# Editing a minibinder against a Pseudomonas AraC effector-binding domain

The chemical problem at this site is to cover a largely hydrophobic surface while accommodating the polar and acidic groups scattered through it. The target is an AraC effector-binding domain-containing protein from Pseudomonas, and the binder is a 63-residue minibinder with two helices. All structures and binding effects here are model predictions, so experiments might show something different.

Target sequence: MQPTSTYPLSEPRFEQGDELLIAGLGERFSAGKTQGIVDLWQRFVPYIGRVPGQQGHETFGLCHSPDGEGGFEYLAGVRVSRTDELPSGFTHQRLPARRYLVFRHQGPVNSIHETFAAIFQRWLPQSGLQAADAPEFEYYSADFDPVAGTGWVEVWVPLND

Starting binder: QEEEENEEEIELLMLLIATSFFLYWLYYRVKERGRGNPEVIEEIEREIERFFEAAKALLERMR

In silico complex, binder last:
Amino acid sequence: MQPTSTYPLSEPRFEQGDELLIAGLGERFSAGKTQGIVDLWQRFVPYIGRVPGQQGHETFGLCHSPDGEGGFEYLAGVRVSRTDELPSGFTHQRLPARRYLVFRHQGPVNSIHETFAAIFQRWLPQSGLQAADAPEFEYYSADFDPVAGTGWVEVWVPLND
Amino acid sequence: QEEEENEEEIELLMLLIATSFFLYWLYYRVKERGRGNPEVIEEIEREIERFFEAAKALLERMR
Repeated sequence: MQPTSTYPLSEPRFEQGDELLIAGLGERFSAGKTQGIVDLWQRFVPYIGRVPGQQGHETFGLCHSPDGEGGFEYLAGVRVSRTDELPSGFTHQRLPARRYLVFRHQGPVNSIHETFAAIFQRWLPQSGLQAADAPEFEYYSADFDPVAGTGWVEVWVPLND
Repeated sequence: QEEEENEEEIELLMLLIATSFFLYWLYYRVKERGRGNPEVIEEIEREIERFFEAAKALLERMR
């Protein structure tokens, strides 16, 4: 087993999140078969700003429905106010109002994997807090550009009471 | 040419972000929160190692 990450992690904040309705393109992946996640985002990007009912320009990467065998579903999407006119091939997820623990990545984007490792392999296991049985997600600012180095990305972890 | 190089860098960074997030997330869900199947945990650990060795090599070549 590799050593647990020691990457410096900014103190997370607590958020009482409102109900979220996220719509976009979804697909099922597995640990050993992850081709296509970049393609999924590339197919979704042209819709940003043009999704019926879209609320804001922030984007979400939602990991959900793990099957315990290494499979899961991923949704690249935006917040919407309604789902009745979504483009062909879109899906959606409804997240109830809930408390979240929120980590914002500090530093260059090419170190972001260390932030994820620190969250999931060190901070959460050591915290005494337990993530709810609900989706974790990446939350991207409207101006996020990993090459230009603008904007921000956060990890939102749902909490039990 | 520069646009093509930026597109390749964007793709690599998107791959790094998206793949690393779900691998560590999946590790957490299976090991810390899930059924803890040892074979699945070991597969995820191998995929993390493979991914970062490949990503490291690519990032070094782009310097």

Each mutant is made from the running best and compared with it. Edited residues always belong to the binder.

## Asn6 to Arg

Asn6, early in the first helix, only grazes target Val147. Is Arg predicted to be a neutral change for binding?

Result: No, it is predicted to be beneficial, and this mutant becomes the running best. Arg6 forms a salt bridge with target Asp145. A larger side chain probably engages this loop more fully than Asn.

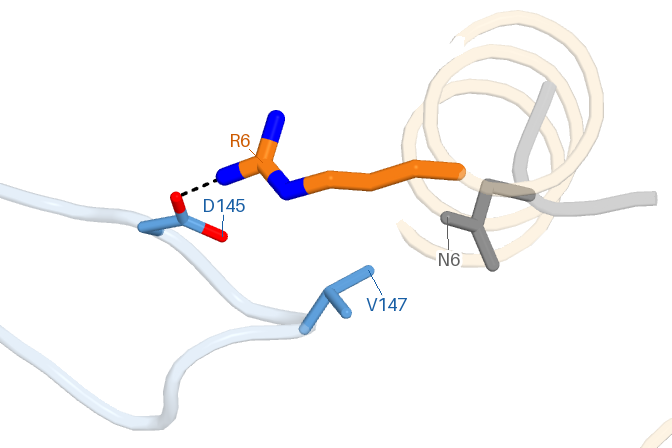
Asn6 to Arg beside target Asp145 and Val147, with the old side chain gray, the new one orange and target residues blue. In every panel, a dashed line is a polar contact in that particular model; only those that persist from model to model count as bonds in the text.

## Arg33 to Ser

Arg33, late in the first helix, rests against target Ala131 and hydrogen-bonds to its backbone. With Ser, is predicted binding tightened or loosened?

Result: Loosened, by the look of the model, so Arg stays. Ser makes no lasting target contact. The lost reach may matter in this particular design, though contacts also shift elsewhere.

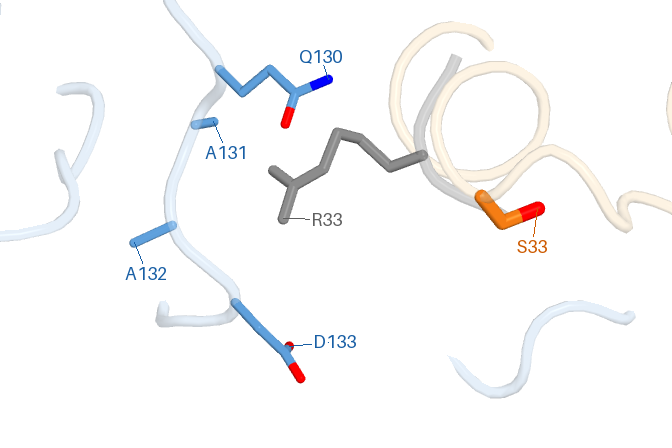
Arg33 to Ser near target Gln130, Ala131, Ala132 and Asp133.

## Ile48 to Tyr

Ile48, in the second helix, brushes target Met1. How would predicted binding shift if the binder took on Tyr?

Result: It would likely weaken greatly, and the edit is dropped. No reliable bound arrangement emerges. So marginal a contact does not explain this, though the ring might crowd the binder's own helices.

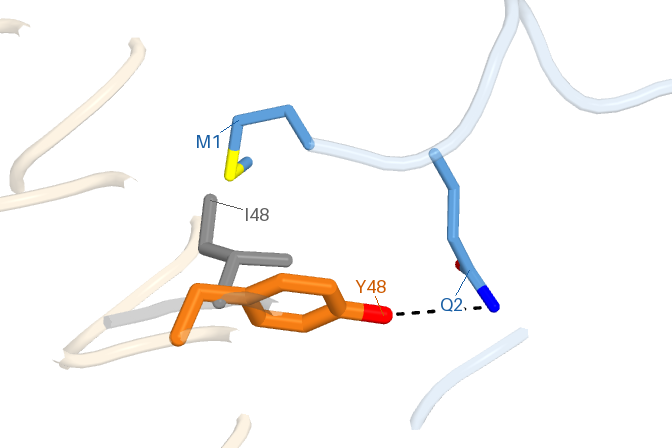
Ile48 to Tyr near target Met1 and Gln2.

## Glu9 to Leu, Leu13 to Lys, Asn37 to Arg, Glu49 to Ser

In the first helix, Glu9 touches target Val147, and Leu13 touches target Val109, Pro146 and Val147. Loop residue Asn37 hydrogen-bonds to target Glu69, and second-helix Glu49 to the backbone of target Met1. Suppose you are choosing what to order: is this mutant expected to bind better or worse?

Result: Worse; predicted binding drops, and no edit is kept. Leu9 and Lys13 retain the packing, Lys13 hydrogen-bonds to target Asn110, and Arg37 forms a salt bridge with target Glu69. However, Ser49 disengages and binder Arg29 loses its salt bridge to target Glu136. No single edit can be blamed.

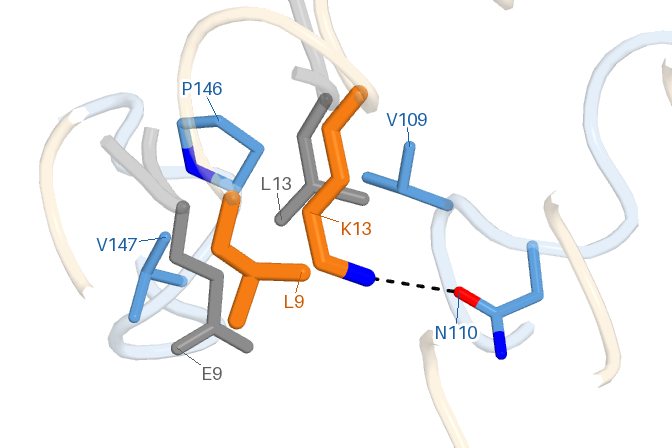
Leu13 to Lys and Glu9 to Leu beside target Val109, Asn110, Pro146 and Val147.

## Phe52 to Tyr

Phe52, in the second helix, lies against target Gln2 and His113. Is Tyr neutral as far as predicted binding goes?

Result: No, it is predicted to be detrimental, and Phe stays. Tyr52 holds no stable target contact, perhaps because accommodating its hydroxyl displaces the ring.

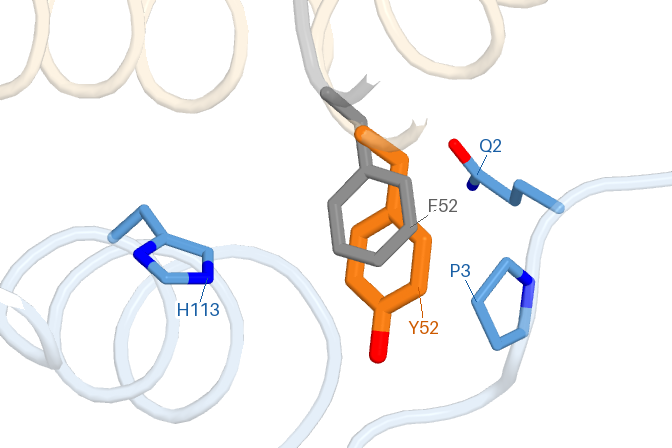
Phe52 to Tyr near target Gln2, Pro3 and His113.

## Ala18 to His

Ala18, midway along the first helix, touches target Ile37. With His, is modelled binding tightened or loosened?

Result: Tightened, by the look of the model, making this the running best. His18 fits against target Ile37, Trp41 and Tyr140 and hydrogen-bonds to target Trp41, Tyr74 and Glu138. Its ring probably fills spare room while satisfying polar groups that a methyl cannot.

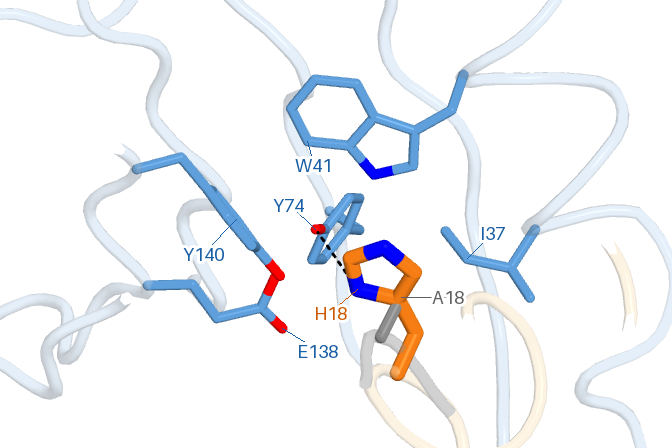
Ala18 to His among target Ile37, Trp41, Tyr74, Glu138 and Tyr140.

## Phe21 to Tyr, Glu32 to Asn, Val40 to Glu, Glu43 to Val

In the first helix, Phe21 nestles among target Cys63, Phe116, Phe120, Glu138 and Val155, while Glu32 touches target Pro125. In the second, Val40 meets target Glu69 and Glu43 skims target Gly32. How would these edits shift predicted binding?

Result: It would likely weaken greatly, so all are discarded. Tyr21 keeps the packing and hydrogen-bonds to the backbone of target Phe137, while the other new residues make only glancing contact. Burying a hydroxyl or placing Glu40 near acidic target Glu69 could be costly, but neither is tested alone.

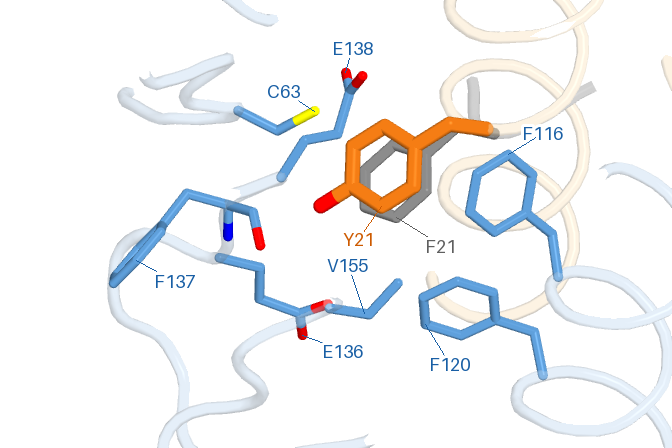
Phe21 to Tyr among target Cys63, Phe116, Phe120, Glu136, Phe137, Glu138 and Val155.

## Tyr24 to Glu

First-helix Tyr24 lies along target Phe116, Ala117, Phe120 and Gln121. If you ordered the Glu mutant, should you expect better or worse binding?

Result: Neither; predicted binding is about the same, and the running best stands. Glu24 touches the same residues and hydrogen-bonds to target Gln121. Its methylene groups and polar tip apparently compensate for the ring.

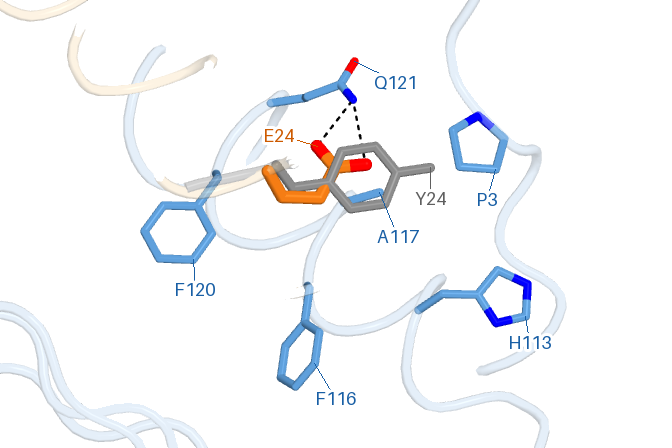
Tyr24 to Glu beside target Phe116, Ala117, Phe120 and Gln121.

## Tyr24 to Ala

Tyr24 still covers that helical patch, from target Phe116 to Gln121. Is Ala predicted to be a neutral change?

Result: No, it is predicted to be severely detrimental, and Tyr stays. The model cannot place the binder convincingly. Since Glu is tolerated, this position probably needs reach more than aromaticity.

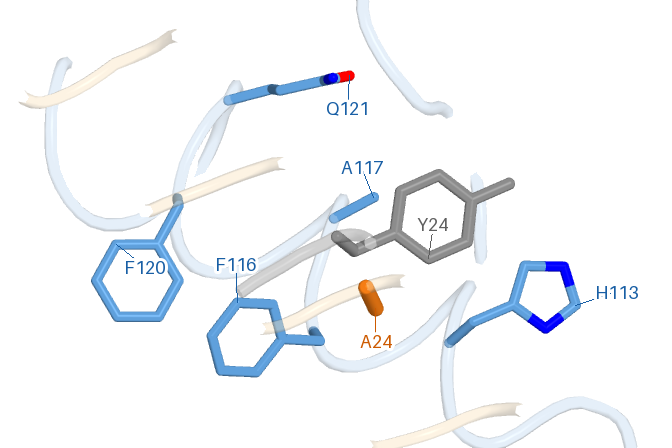
Tyr24 to Ala beside target Phe116, Ala117, Phe120 and Gln121.

## Arg6 to His

Arg6 pairs with target Asp145 and leans on target Val147. With His, is predicted binding tightened or loosened?

Result: Seemingly neither in the model, so Arg remains. His6 keeps the Val147 contact without the salt bridge, suggesting that size and packing can suffice here.

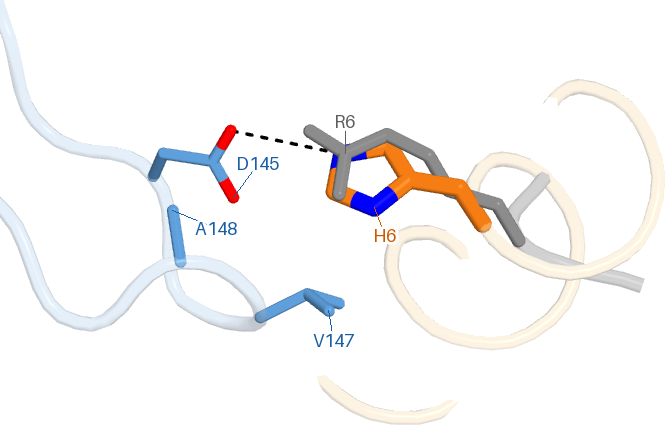
Arg6 to His near target Asp145, Val147 and Ala148.

## Arg33 to Ser, with His18 present

Arg33 still touches target Ala131 and hydrogen-bonds to its backbone. How would predicted binding shift with Ser now?

Result: It would probably not shift, and Arg is retained. Ser again loses contact, while binder Thr19 gains a hydrogen bond to target Thr34. With His18 anchoring the helix, this outlying contact may matter less than before.

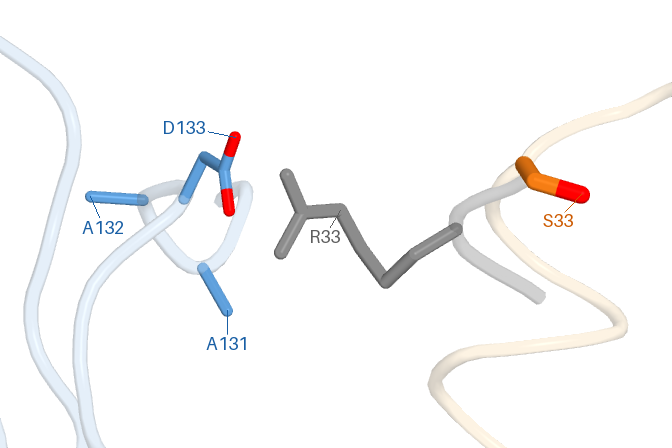
Arg33 to Ser near target Ala131, Ala132 and Asp133.

## Leu16 to Phe, Glu32 to Asp, Glu47 to Gln, Ile48 to Val

In the first helix, Leu16 contacts target Asn110, Ile112 and His113, and Glu32 contacts target Pro125. In the second, Glu47 meets target Ala31 and Gly32, and Ile48 grazes target Gln121. Would you order this mutant expecting better or worse binding?

Result: Neither; predicted binding is about the same, and nothing carries forward. Phe16 keeps target Ile112 and His113, Asp32 disengages, Gln47 keeps its neighbors, and Val48 meets target Gln2. These edits may each be mild, or may offset one another.

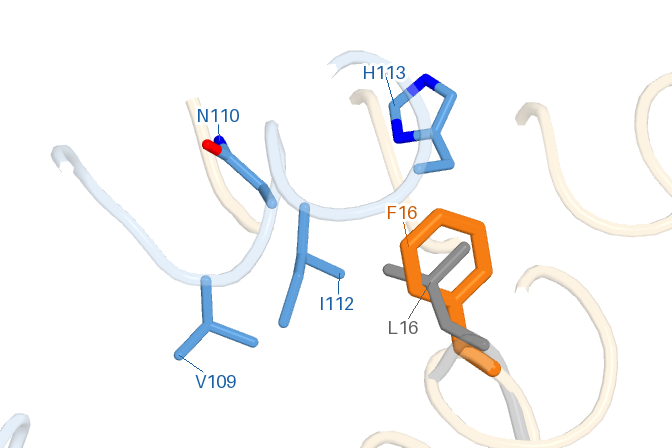
Leu16 to Phe beside target Val109, Asn110, Ile112 and His113.

## Arg6 to Asn, Phe21 to Ala, Tyr28 to Phe, Glu32 to Asp

Along the first helix, Arg6 pairs with target Asp145, and Phe21 fills the pocket by target Phe116 and Phe120. Tyr28 contacts target Phe120, Leu124 and Ala131, and Glu32 touches target Pro125. Are these edits neutral for predicted binding?

Result: No, they are predicted to be highly detrimental and are dropped. No dependable complex is modelled. Emptying the Phe21 pocket is a plausible cause, but the other edits may contribute.

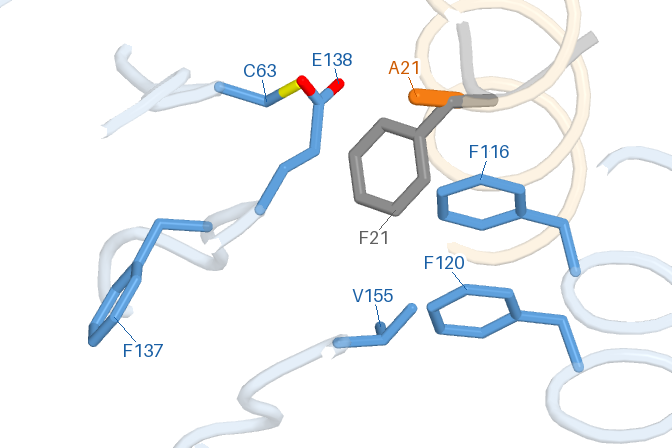
Phe21 to Ala among target Cys63, Phe116, Phe120, Phe137, Glu138 and Val155.

## Tyr28 to Ile

Tyr28 sits against target Phe120, Leu124 and Ala131. With Ile, is modelled binding tightened or loosened?

Result: Greatly loosened, by the look of the model, so Tyr stays. The binder's placement becomes uncertain. A shorter, branched side chain may be unable to span this patch, despite being hydrophobic.

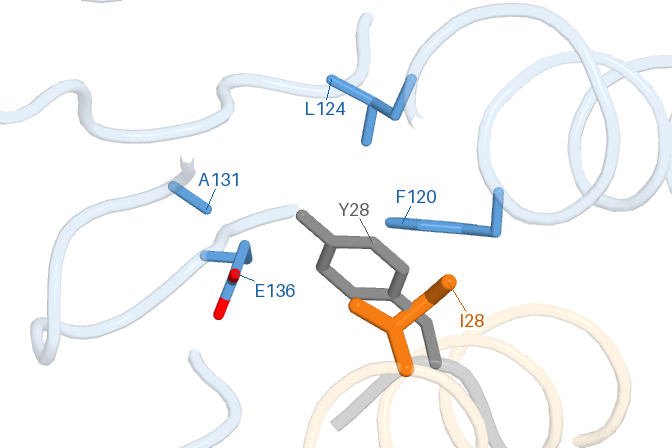
Tyr28 to Ile near target Phe120, Leu124, Ala131 and Glu136.

## Leu59 to Ile

Leu59, late in the second helix, touches target Asn110. How would predicted binding shift with Ile?

Result: It would probably not shift, and Leu remains. Ile59 touches target Asn110 and His113. This edge of the site seems to accept either shape.

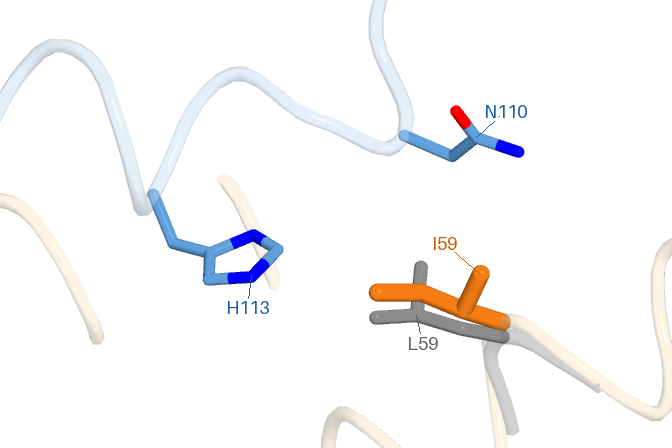
Leu59 to Ile beside target Asn110 and His113.

## Ile10 to Ala, Phe22 to Ala, Tyr24 to Glu, Glu43 to Asp

In the first helix, Ile10 touches target Val147, while Phe22 contacts target Phe29, Thr34, Ile37, Cys63, Phe72 and Tyr74. Tyr24 covers the patch by target Gln121, and second-helix Glu43 skims target Gly32. Before ordering, should you expect better or worse binding?

Result: Better; predicted binding improves, and this mutant becomes the running best. Ala10 only brushes target Val147, Ala22 keeps just target Phe72, Glu24 hydrogen-bonds to target Gln121, and Asp43 disengages. Binder Ile17 gains packing against target Tyr140, and His18 gains a hydrogen bond to it. Less bulk may let the helix settle more snugly, but no single edit earns the credit, and Glu24 alone was neutral.

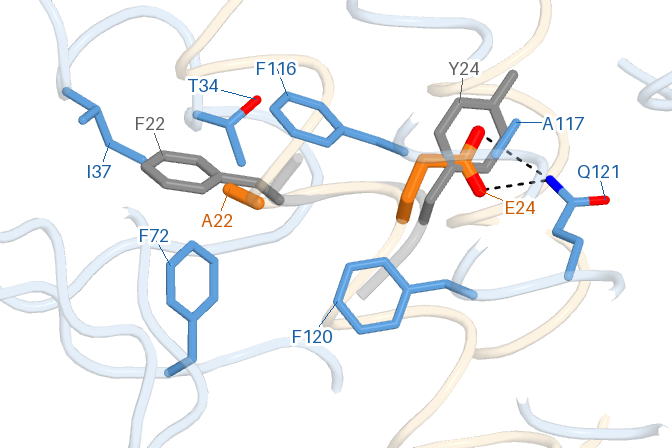
Phe22 to Ala and Tyr24 to Glu near target Thr34, Ile37, Phe72, Phe116, Ala117, Phe120 and Gln121.

## Leu16 to Val, Ile17 to Phe, His18 to Asn, Tyr27 to His

Along the first helix, Leu16 contacts target Asn110, Ile112 and His113, and Ile17 sits among target Val109, Ile112, Phe116, Tyr140 and Phe144. His18 hydrogen-bonds to target Trp41, Tyr74, Glu138 and Tyr140, and Tyr27 touches target Gln121. Is this set neutral for predicted binding?

Result: No, it is predicted to be strongly detrimental and is discarded. The model settles on no trustworthy arrangement. Phe17 might overfill its pocket, or Asn18 fall short of its partners, but the effects cannot be separated.

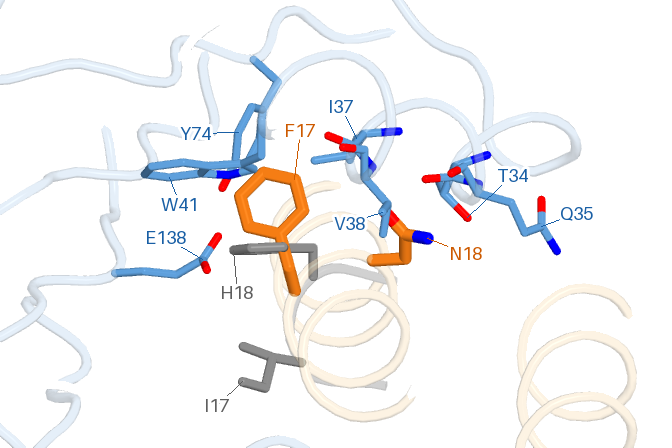
His18 to Asn and Ile17 to Phe, laid onto the earlier design's pose, with target Ile37, Val38, Trp41, Tyr74 and Glu138.

## Tyr27 to Glu

Tyr27, in the first helix, rests against target Gln121. With Glu, is predicted binding tightened or loosened?

Result: Greatly loosened, by the look of the model, so Tyr stays. No convincing complex emerges. The modest contact does not explain this, though the ring may support the binder's fold, or a new acid may repel binder Glu24.

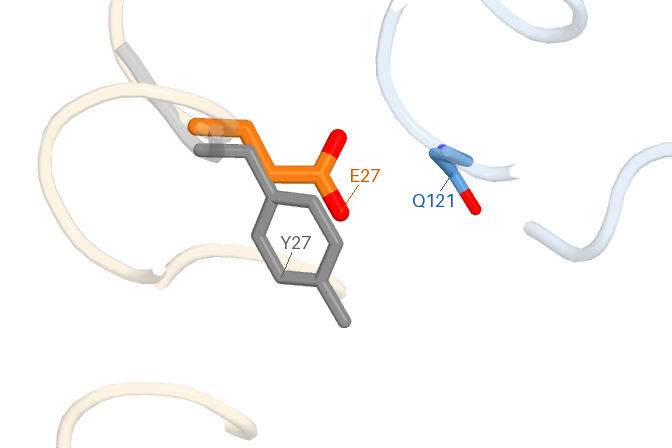
Tyr27 to Glu, laid onto the earlier design's pose, beside target Gln121.

## The overall best design

The overall best carries Asn6 to Arg, Ile10 to Ala, Ala18 to His, Phe22 to Ala, Tyr24 to Glu and Glu43 to Asp. It is predicted to bind far better than the start, with a confidently modelled interface.

Final binder: QEEEEREEEAELLMLLIHTSFALEWLYYRVKERGRGNPEVIEDIEREIERFFEAAKALLERMR

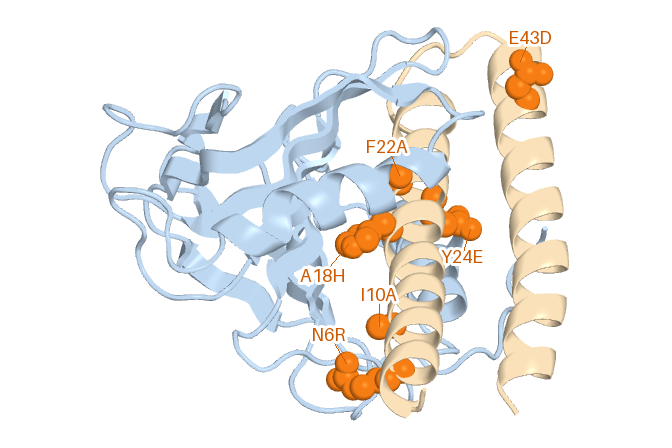
The final complex, with the target pale blue, the binder pale orange and side chains that differ from the start as orange spheres.

## What this target wants from a binder

The predictions favor an interface carried mainly by the binder's first helix. Ile17, Phe21 and Trp25 supply a hydrophobic core around target Phe116 and Phe120, although none is edited alone. At position 18, they favor His, whose ring both packs and hydrogen-bonds among target Trp41, Tyr74, Glu138 and Tyr140.

Binder position 24 appears to need reach, from Tyr or Glu, while positions 27 and 28 fare best with Tyr and position 52 with Phe. At the edges, position 6 accepts Arg or His near target Asp145 and Val147, and Arg29 pairs with target Asp133 and Glu136. Positions 10 and 22 can be small in the final combination, position 59 takes Leu or Ile, and Arg33 seems dispensable once His18 is present.

The predictions argue against Ala24, Glu27, Ile28, Tyr48 and Tyr52 in the binder, and for caution in combining edits at the core. They favor well-fitted side chains over simply adding bulk or hydrogen bonds.